Designing an antibody against a PIN domain protein

The antibody covers a largely helical surface of a PIN domain-containing protein from the TACK group, where charged side chains lie alongside aromatic and aliphatic ones. All structures and binding changes here are computed, and none has been checked by measurement.

Target sequence: MLLESDVFIAYMKKEDWLKKVATAIIDAVEKGRLRPVQASTEVFHELYYVFSDYAPLQTIMANEAKIATIKNLNYIAPEYITYLTALSIMDTYGITSIFDAIYAATALSANVPDHTIISTDEKYDFIKGLKRIDPQKLKI

Starting antibody Fv: VH: QVQLKESGPGLVQPSQTLSLTCTVSGFSLTDYRMNWVRQATGRGLEWMGGVLLDGSAAYNSALKSRLTITRDTSKSQVFLKMHSLQSEDTATYYCARDFRLDSRYRMGASAWGQGTTVTVSS VL: DIQMTQSPASLSASLGETVTIECRASEDIFNKLAWYQQKPGKSPQLLIYNANNLETGVPSRFSGSGSGTQYSLKINSLQSEDVASYFCQHHYGTLRTFGGGTKLELK

Folding the sequences together gives this model.
């Protein structure tokens, strides 16, 4: 299963409505209770994009370094086909975020065999072949 | 319910220091970027500066030398101090809250206070 | 600081007309642009965020467009309640800058 950026955003913030759930998921990943769990390396790019208007660069660097050290979390780097698949998803389903489309394309790849994404974003429910689990409903 | 309220002196003398407080309710300051914006009568909006998510501040470069913006998250307050007031600083002063940072990425001042009018006159 | 140039400074139009307000940034702001409406004696209100997304409760006759350094606010079928001042603002990075504003009046 693939963790989407909303889990990481909530985990990085001091307070967030999803913070307790995100922290529990990351703890379960680190202790091996939830596996296999993966993320896209595009999460680092999106976190910069989202935080850059809210926090100085040094704060962003510290938070991304923390994400990079999560034990037992496997990162998948996009290949060129991931990007082309993401554009096709954007066109087919009217998705406007390239990041959301990359996560969908990654979750639909052979690297994520269960084709499952952990996200609060209901837009993933409409993508053929993709299963979404709300982080709040994930059994850990 | 989200509320923002500016408070401070209505009349100050030239060369004095302005101190304004924005008191907020219905949300946590740790989740939001906050802004101070002023408007002289019949003039446009001027972004003065803001407090970022980590509590650091960003400033309009024209005001930076005399402006300090801070917050106290436990009191739900954002502060503005501006030194060396002149008549040109006569304006309505607003505090404004940006959207919460989340994966939907929306940016802009989605909530505003009513403003407080400050007159700089001897 | 990124400069924002807004035009026209004032605009007169009749009810039912379509009006367009322009905003130019001194450098690329990557669609990180907001539009605000301010009615006389009131606080500003957010109309459009991220260049082209309507804020909740904003009528669909308002629309935003543009990219790079050039952005526009369009008001279709002008209504009397649209008499206001309009401001663009970039939100790229930690700094913000408003455009000079456009005062919209009825003919």
């Amino acid at each position: 299963m693939l963790l989407e950026s909303d889990v990481f955003i909530a985990y990085m913030k001091k307070e967030d409505w999803l913070k307790k759930v995100a922290t529990a998921i990351i703890d379960a990943v680190e202790k091996g209770r939830l596996r296999p769990v993966q993320a896209s390396t595009e999460v680092f790019h999106e976190l910069y994009y989202v935080f850059s208007d809210y926090a100085p660069l040094q704060t962003i660097m510290a938070n991304e370094a923390k994400i990079a050290t999560i034990k037992n979390l496997n990162y998948i780097a996009p290949e060129y086909i991931t990007y082309l698949t993401a554009l096709s998803i954007m066109d087919t389903y009217g998705i406007t975020s390239i990041f959301d489309a990359i996560y969908a394309a990654t979750a639909l790849s052979a690297n994520v065999p269960d084709h499952t994404i952990i996200s609060t974003d209901e837009k993933y429910d409409f993508i053929k072949g993709l299963k979404r689990i709300d982080p709040q409903k994930l059994k850990i | 319910q989200v509320q923002l309220k500016e408070s401070g002196p209505g009349l100050v003398q030239p060369s004095q220091t302005l101190s304004l407080t924005c008191t907020v309710s219905g949300f946590s300051l740790t989740d939001y970027r906050m802004n101070w914006v002023r408007q002289a009568t019949g003039r446009g909006l001027e972004w003065m500066g803001g407090v970022l998510l980590d509590g650091s501040a960003a400033y309009n470069s024209a005001l930076k030398s005399r402006l300090t913006i801070t917050r106290d998250t436990s009191k739900s307050q954002v502060f503005l101090k501006m030194h060396s007031l002149q008549s040109e600083d006569t304006a309505t002063y607003y505090c404004a809250r940006d959207f919460r940072l989340d994966s939907r990425y929306r940016m802009g001042a989605s909530a505003w206070g009513q403003g407080t009018t400050v007159t700089v006159s001897s | 600081d990124i400069q924002m140039t807004q035009s026209p400074a004032s605009l007169s139009a009749s009810l039912g007309e379509t009006v367009t307000i322009e905003c130019r940034a001194s450098e690329d702001i990557f669609n990180k642009l907001a539009w605000y409406q301010q009615k006389p004696g009131k606080s500003p209100q957010l109309l459009i965020y991220n260049a082209n997304n309507l804020e909740t409760g904003v009528p669909s006759r308002f629309s935003g467009s543009g990219s790079g350094t050039q952005y526009s606010l369009k008001i279709n079928s002008l209504q009397s309640e649209d008499v206001a001042s309009y401001f663009c603002q970039h939100h790229y990075g930690t700094l913000r800058t408003f455009g000079g504003g456009t005062k919209l009046e009825l003919k």

Numbering runs sequentially along each chain. Antibody residues are marked heavy or light, and all others belong to the target. Each mutant is compared with its parent, the best design so far.

1. Heavy D31, in CDR-H1, grazes the target's K13, E15 and D16. Would one expect heavy D31→Y to weaken binding? Yes, weaker binding is predicted. The mutant cannot be placed reliably on the target, so its contacts offer no explanation.

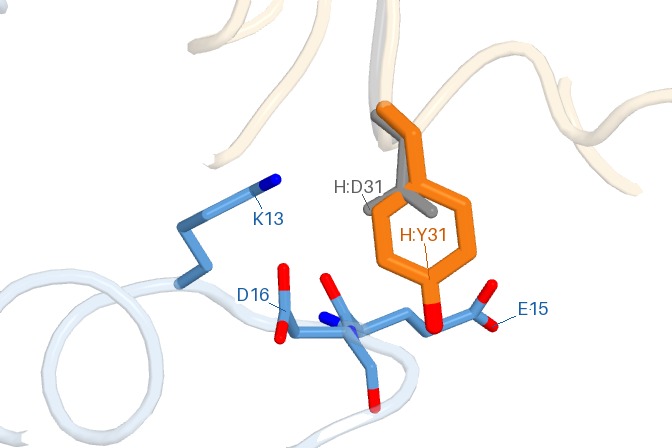
Heavy D31→Y is overlaid on the parent's pose, with the old side chain gray, the new one orange and target K13, E15 and D16 blue. Only one of the repeated predictions is pictured each time, with dashes for its possible hydrogen bonds; some don't hold up in repeat predictions, and the text doesn't count them.

2. Light T94, in CDR-L3, just reaches S52 and A55. After light T94→S, does predicted binding go down? Yes, it does. Serine lacks threonine's methyl group, but without a dependable model of the complex the cause stays open.

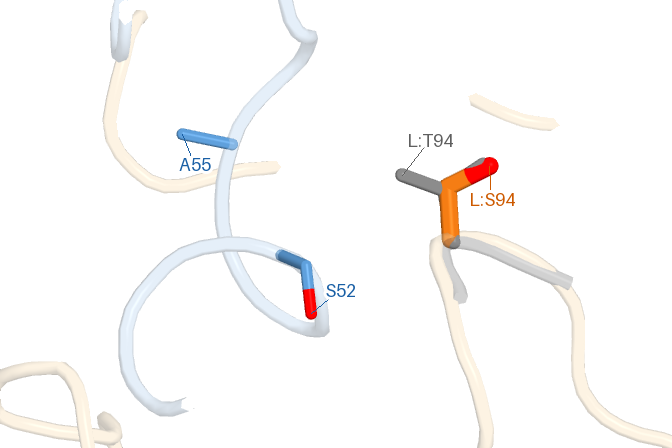
Light T94→S is overlaid on the parent's pose beside target S52 and A55.

3. Heavy L101, in CDR-H3, rests against V50, F51 and Y54, and its backbone hydrogen-bonds to K13. If heavy L101→P were the only difference, would binding stay the same? No, it is predicted to rise sharply, and this mutant becomes the parent. Proline keeps those contacts except V50. Elsewhere, heavy Y105 gains a hydrogen bond to E46 and light K32 leaves Y49. Proline's ring may hold the loop in a favorable shape.

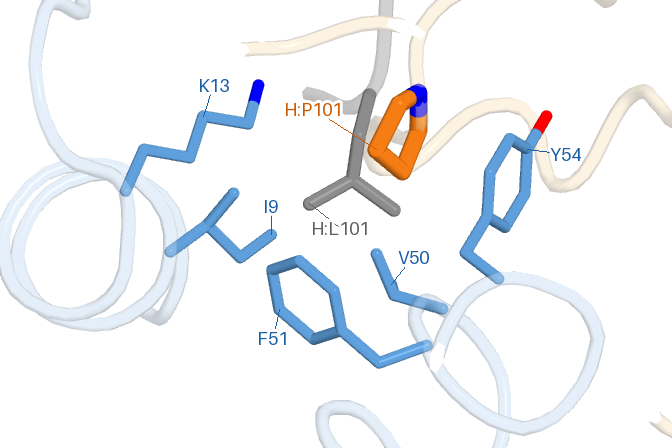
Heavy L101→P is shown with target K13, V50, F51 and Y54.

4. Heavy S28 hydrogen-bonds to E15. Would one expect heavy S28→I to bind less well? Yes, much weaker binding is predicted. Isoleucine touches E15 but has no hydroxyl to offer its carboxylate, which probably contributes. The backbone bond from heavy F99 to Y54 also disappears.

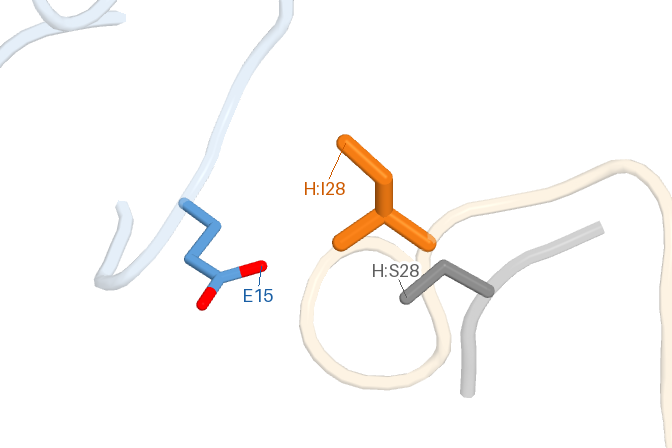
Heavy S28→I is shown with target E15.

5. Heavy F99 hydrogen-bonds to Y54 through its backbone. After heavy F99→I, does predicted binding fall? No, it stays about level, and the parent is kept. The bond survives, as a backbone bond can when the side chain changes, so the aromatic ring seems dispensable.

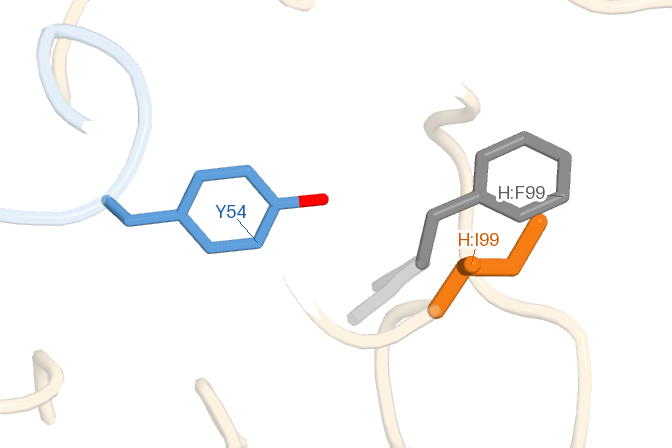
Heavy F99→I is shown with target Y54.

6. Heavy R33 bonds to the D53 backbone and touches Y54, while heavy P101 contacts K13, F51 and Y54. With heavy R33→N and heavy P101→Y, would binding stay the same? No, a large decrease is predicted. Asparagine preserves arginine's contacts. Tyrosine adds I9 and V50 but loses the backbone bond to K13, and heavy S28 loses its bond to E15. The bulky ring may shift the loops, though neither replacement is tested alone.

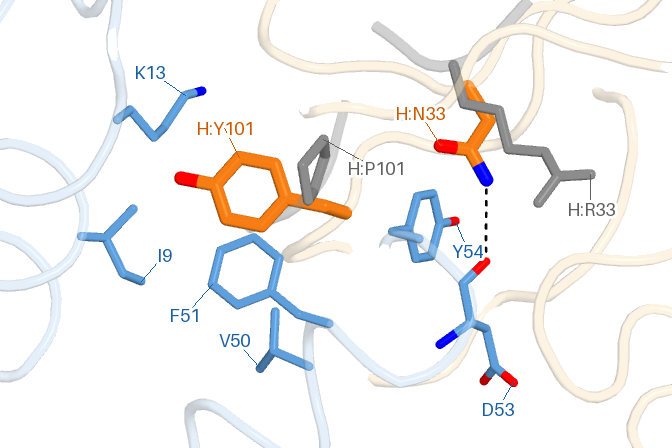
Heavy R33→N and heavy P101→Y are shown with target I9, K13, D53 and Y54.

7. Heavy T30 grazes E15, and heavy M107 lies against D53 and Y54. Would one expect heavy T30→S with heavy M107→S to weaken binding? No, comparable binding is predicted, and the parent stays. Heavy S107 hardly reaches the target, but heavy S30 now meets K14 and heavy P101 meets V50, perhaps compensating.

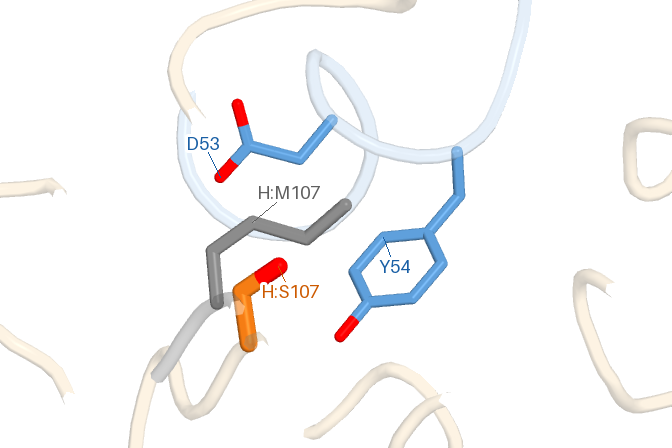
Heavy M107→S is shown with target D53 and Y54.

8. Heavy L52 touches P56, while heavy R100 forms a salt bridge with D16 close to the positive K13. After heavy L52→F and heavy R100→Y, does predicted binding drop? Yes, steeply. No trustworthy bound arrangement emerges, so crowding by the rings and loss of the salt bridge are only guesses.

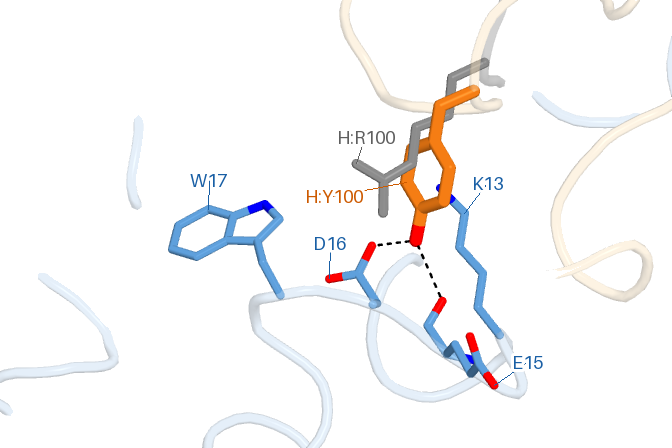
Heavy R100→Y is shown with target K13, E15, D16 and W17.

9. Heavy Y105 nestles against E46, Y49, V50 and the target's F99, and hydrogen-bonds to E46. With heavy Y105→F alone, would binding stay the same? Yes, it is predicted to be about equal, and the parent is kept. Phenylalanine loses the bond but retains the packing, suggesting that the hydroxyl adds little.

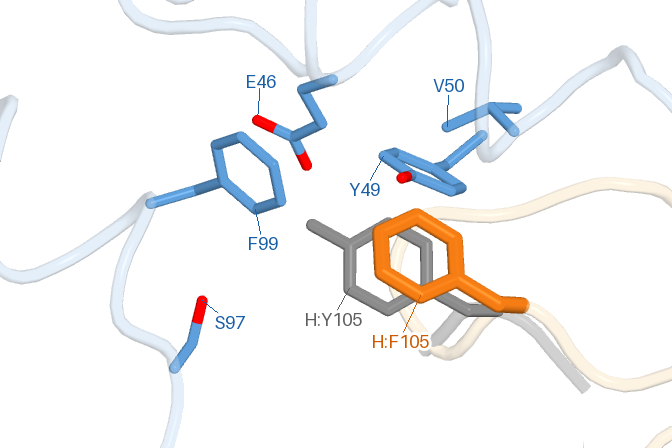
Heavy Y105→F is shown with target E46, Y49, V50 and F99.

10. Heavy S103 skims I9 and E46, and light N53 has no consistent target contact. Would one expect heavy S103→R with light N53→T to bind less well? No, better binding is predicted, and both are carried forward. Arginine forms salt bridges with E4, E46 and D100, hydrogen-bonds to S5, and lies against S5, D6 and I9. A long, positive side chain in this acidic cluster is the likely reason, since light T53 stays out of contact, but the two effects are not separated.

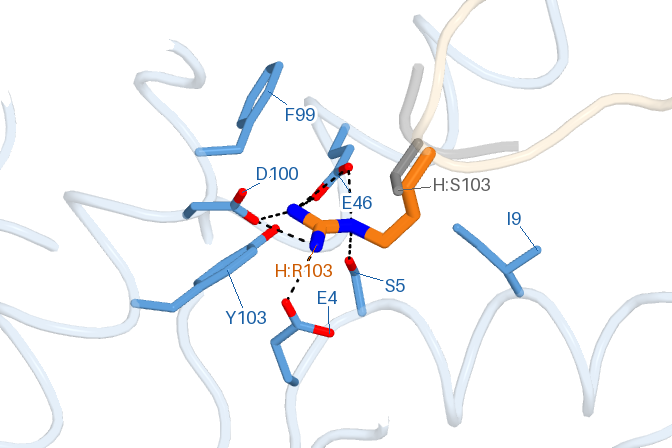
Heavy S103→R is shown with target E4, S5, E46 and D100.

11. Heavy R33 contacts D53 and Y54, while heavy L53 leans on F51 and Y54 and bonds to Y54 backbone to backbone. After heavy R33→Y and heavy L53→R, does predicted binding go down? Yes, greatly. The mutant's placement is uncertain. A charge beside the target's aromatic rings may be costly, but either replacement could be responsible.

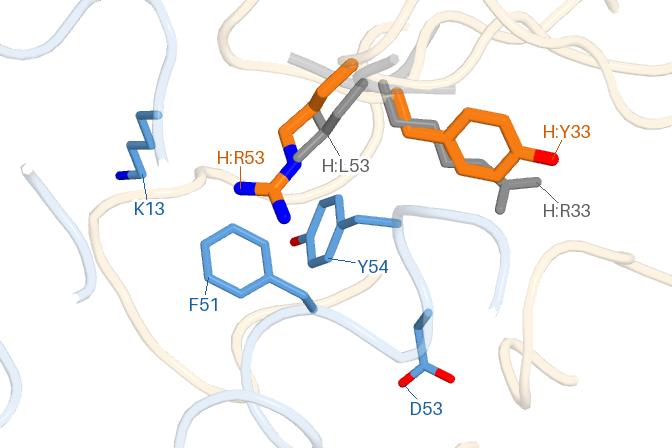
Heavy R33→Y and heavy L53→R are overlaid on the parent's pose near target F51, D53 and Y54.

12. Heavy P101 contacts K13, F51 and Y54, and heavy R103 occupies the acidic cluster. With heavy P101→L and heavy R103→S, would binding stay the same? No, it is predicted to fall sharply. Leucine regains V50, but serine makes none of the salt bridges. Restoring these starting residues supports the value of the proline and arginine as a pair.

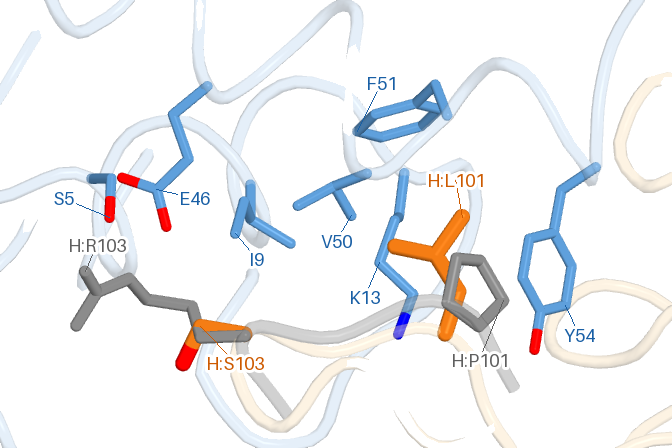
Heavy P101→L and heavy R103→S are shown with target E46, V50, F51 and Y54.

13. Heavy T30 brushes K14 and E15, and heavy R100 pairs with D16 near K13. Would one expect heavy T30→V with heavy R100→P to weaken binding? No, stronger binding is predicted, and this mutant becomes the parent. Valine sits more snugly against K14 and E15. Proline grazes K13 and Y54, giving up both the salt bridge and the like-charge encounter. Closer packing, less repulsion or a stiffer loop could each contribute.

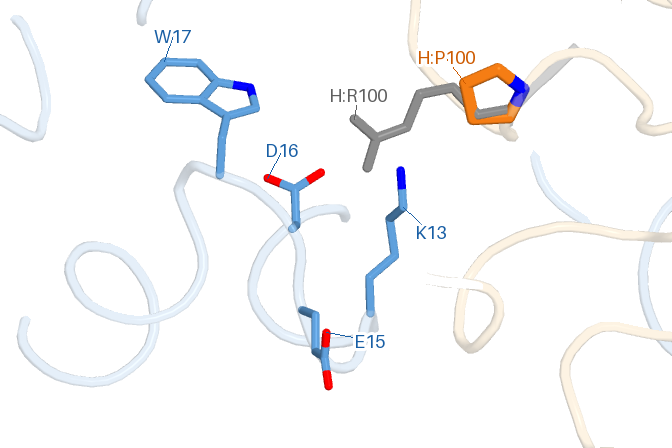
Heavy R100→P is shown with target K13, E15, D16 and W17.

14. Heavy M107 rests on D53, and light T94 skims A55 and P56. After heavy M107→S and light T94→I, does predicted binding decline? No, it rises, and both are kept. Serine only brushes D53, isoleucine lightly meets S52, A55 and P56, and heavy R103 loses its packing against S5. These contacts do not explain the gain.

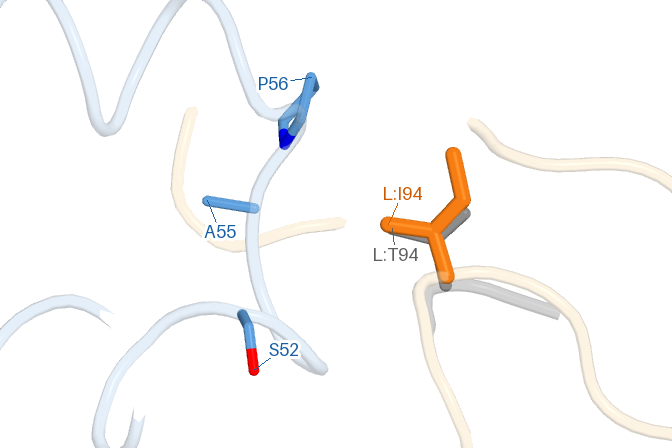
Light T94→I is shown with target S52, A55 and P56.

15. In CDR-H2, heavy L52 covers Y54, A55 and P56, and heavy S56 grazes P56. With heavy L52→I and heavy S56→N, would binding stay the same? No, a large decrease is predicted. Isoleucine retains only P56, and asparagine makes no lasting contact. Heavy P101 also loses K13, and heavy D54 its packing against T59. Leucine's shape may fit this patch better, though its role is not isolated.

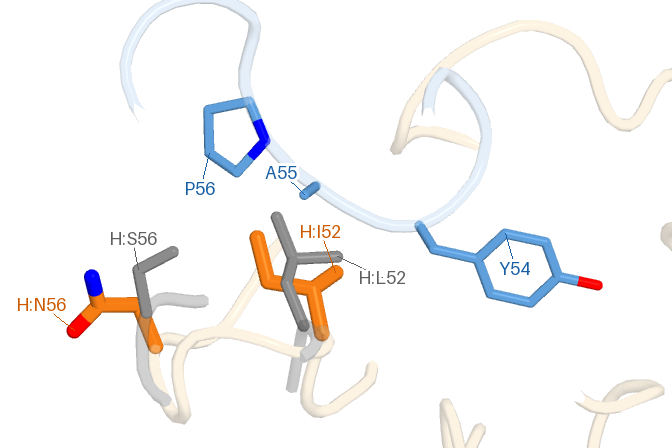
Heavy L52→I and heavy S56→N are shown with target Y54, A55 and P56.

16. Heavy D31 now touches K13 and K14 and bonds to the backbones of K14 and E15, while heavy P101 contacts K13, V50, F51 and Y54. Would one expect heavy D31→R with heavy P101→W to bind less well? Yes, far weaker binding is predicted. Arginine merely rests on E15. Tryptophan adds I9 and a bond to the V50 backbone, but heavy L53 loses F51. The added contacts may not repay the loss of aspartate's bonds or proline's rigidity.

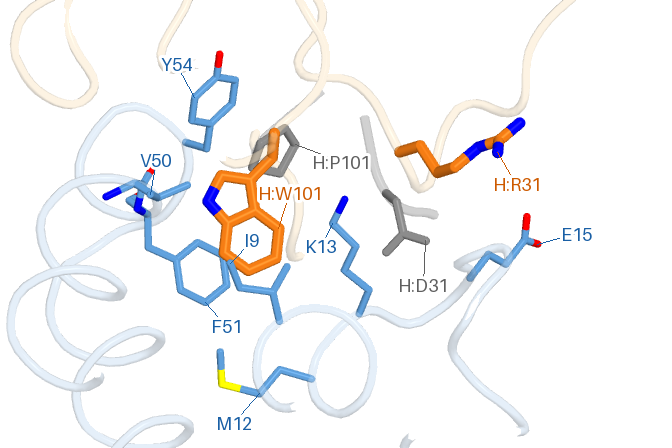
Heavy D31→R and heavy P101→W are shown with target I9, K13, E15, V50 and F51.

The best design overall is mutant 14, with a confidently modelled interface and far better predicted binding than the start. It carries heavy T30→V, heavy R100→P, heavy L101→P, heavy S103→R, heavy M107→S, light N53→T and light T94→I.

Final antibody Fv: VH: QVQLKESGPGLVQPSQTLSLTCTVSGFSLVDYRMNWVRQATGRGLEWMGGVLLDGSAAYNSALKSRLTITRDTSKSQVFLKMHSLQSEDTATYYCARDFPPDRRYRSGASAWGQGTTVTVSS VL: DIQMTQSPASLSASLGETVTIECRASEDIFNKLAWYQQKPGKSPQLLIYNANTLETGVPSRFSGSGSGTQYSLKINSLQSEDVASYFCQHHYGILRTFGGGTKLELK

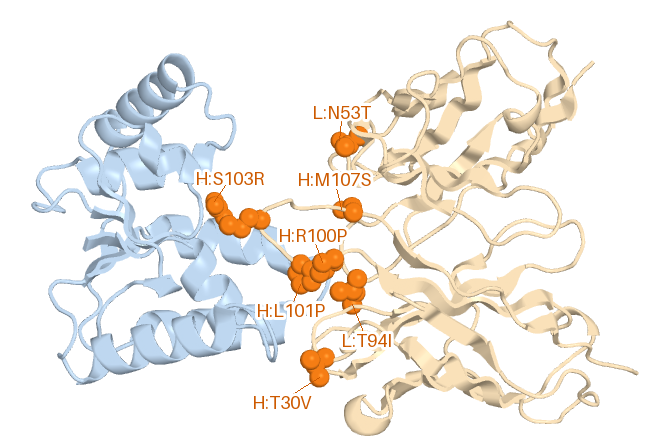
The final complex shows the target in pale blue, the antibody in pale orange and side chains that differ from the start as orange spheres.

The predictions favor a CDR-H3 with proline at heavy 101 against F51 and Y54, and arginine at heavy 103 reaching E4, E46 and D100. Tyrosine or phenylalanine serves at heavy 105, and heavy 99 tolerates isoleucine. Heavy V30 with heavy P100, and heavy S107 with light I94, are favored as pairs.

Around that loop, the favored designs keep small hydrogen-bonding side chains, heavy S28 and heavy D31, facing the K14 and E15 region. Leucines at heavy 52 and 53 cover the hydrophobic patch around Y54, while heavy R33, light K32 and light R96 hold D53.

The predictions disfavor isoleucine at heavy 28, tyrosine at heavy 31 and serine at light 94. Paired replacements also caution against large aromatics at heavy 101 and against disturbing the CDR-H2 leucines.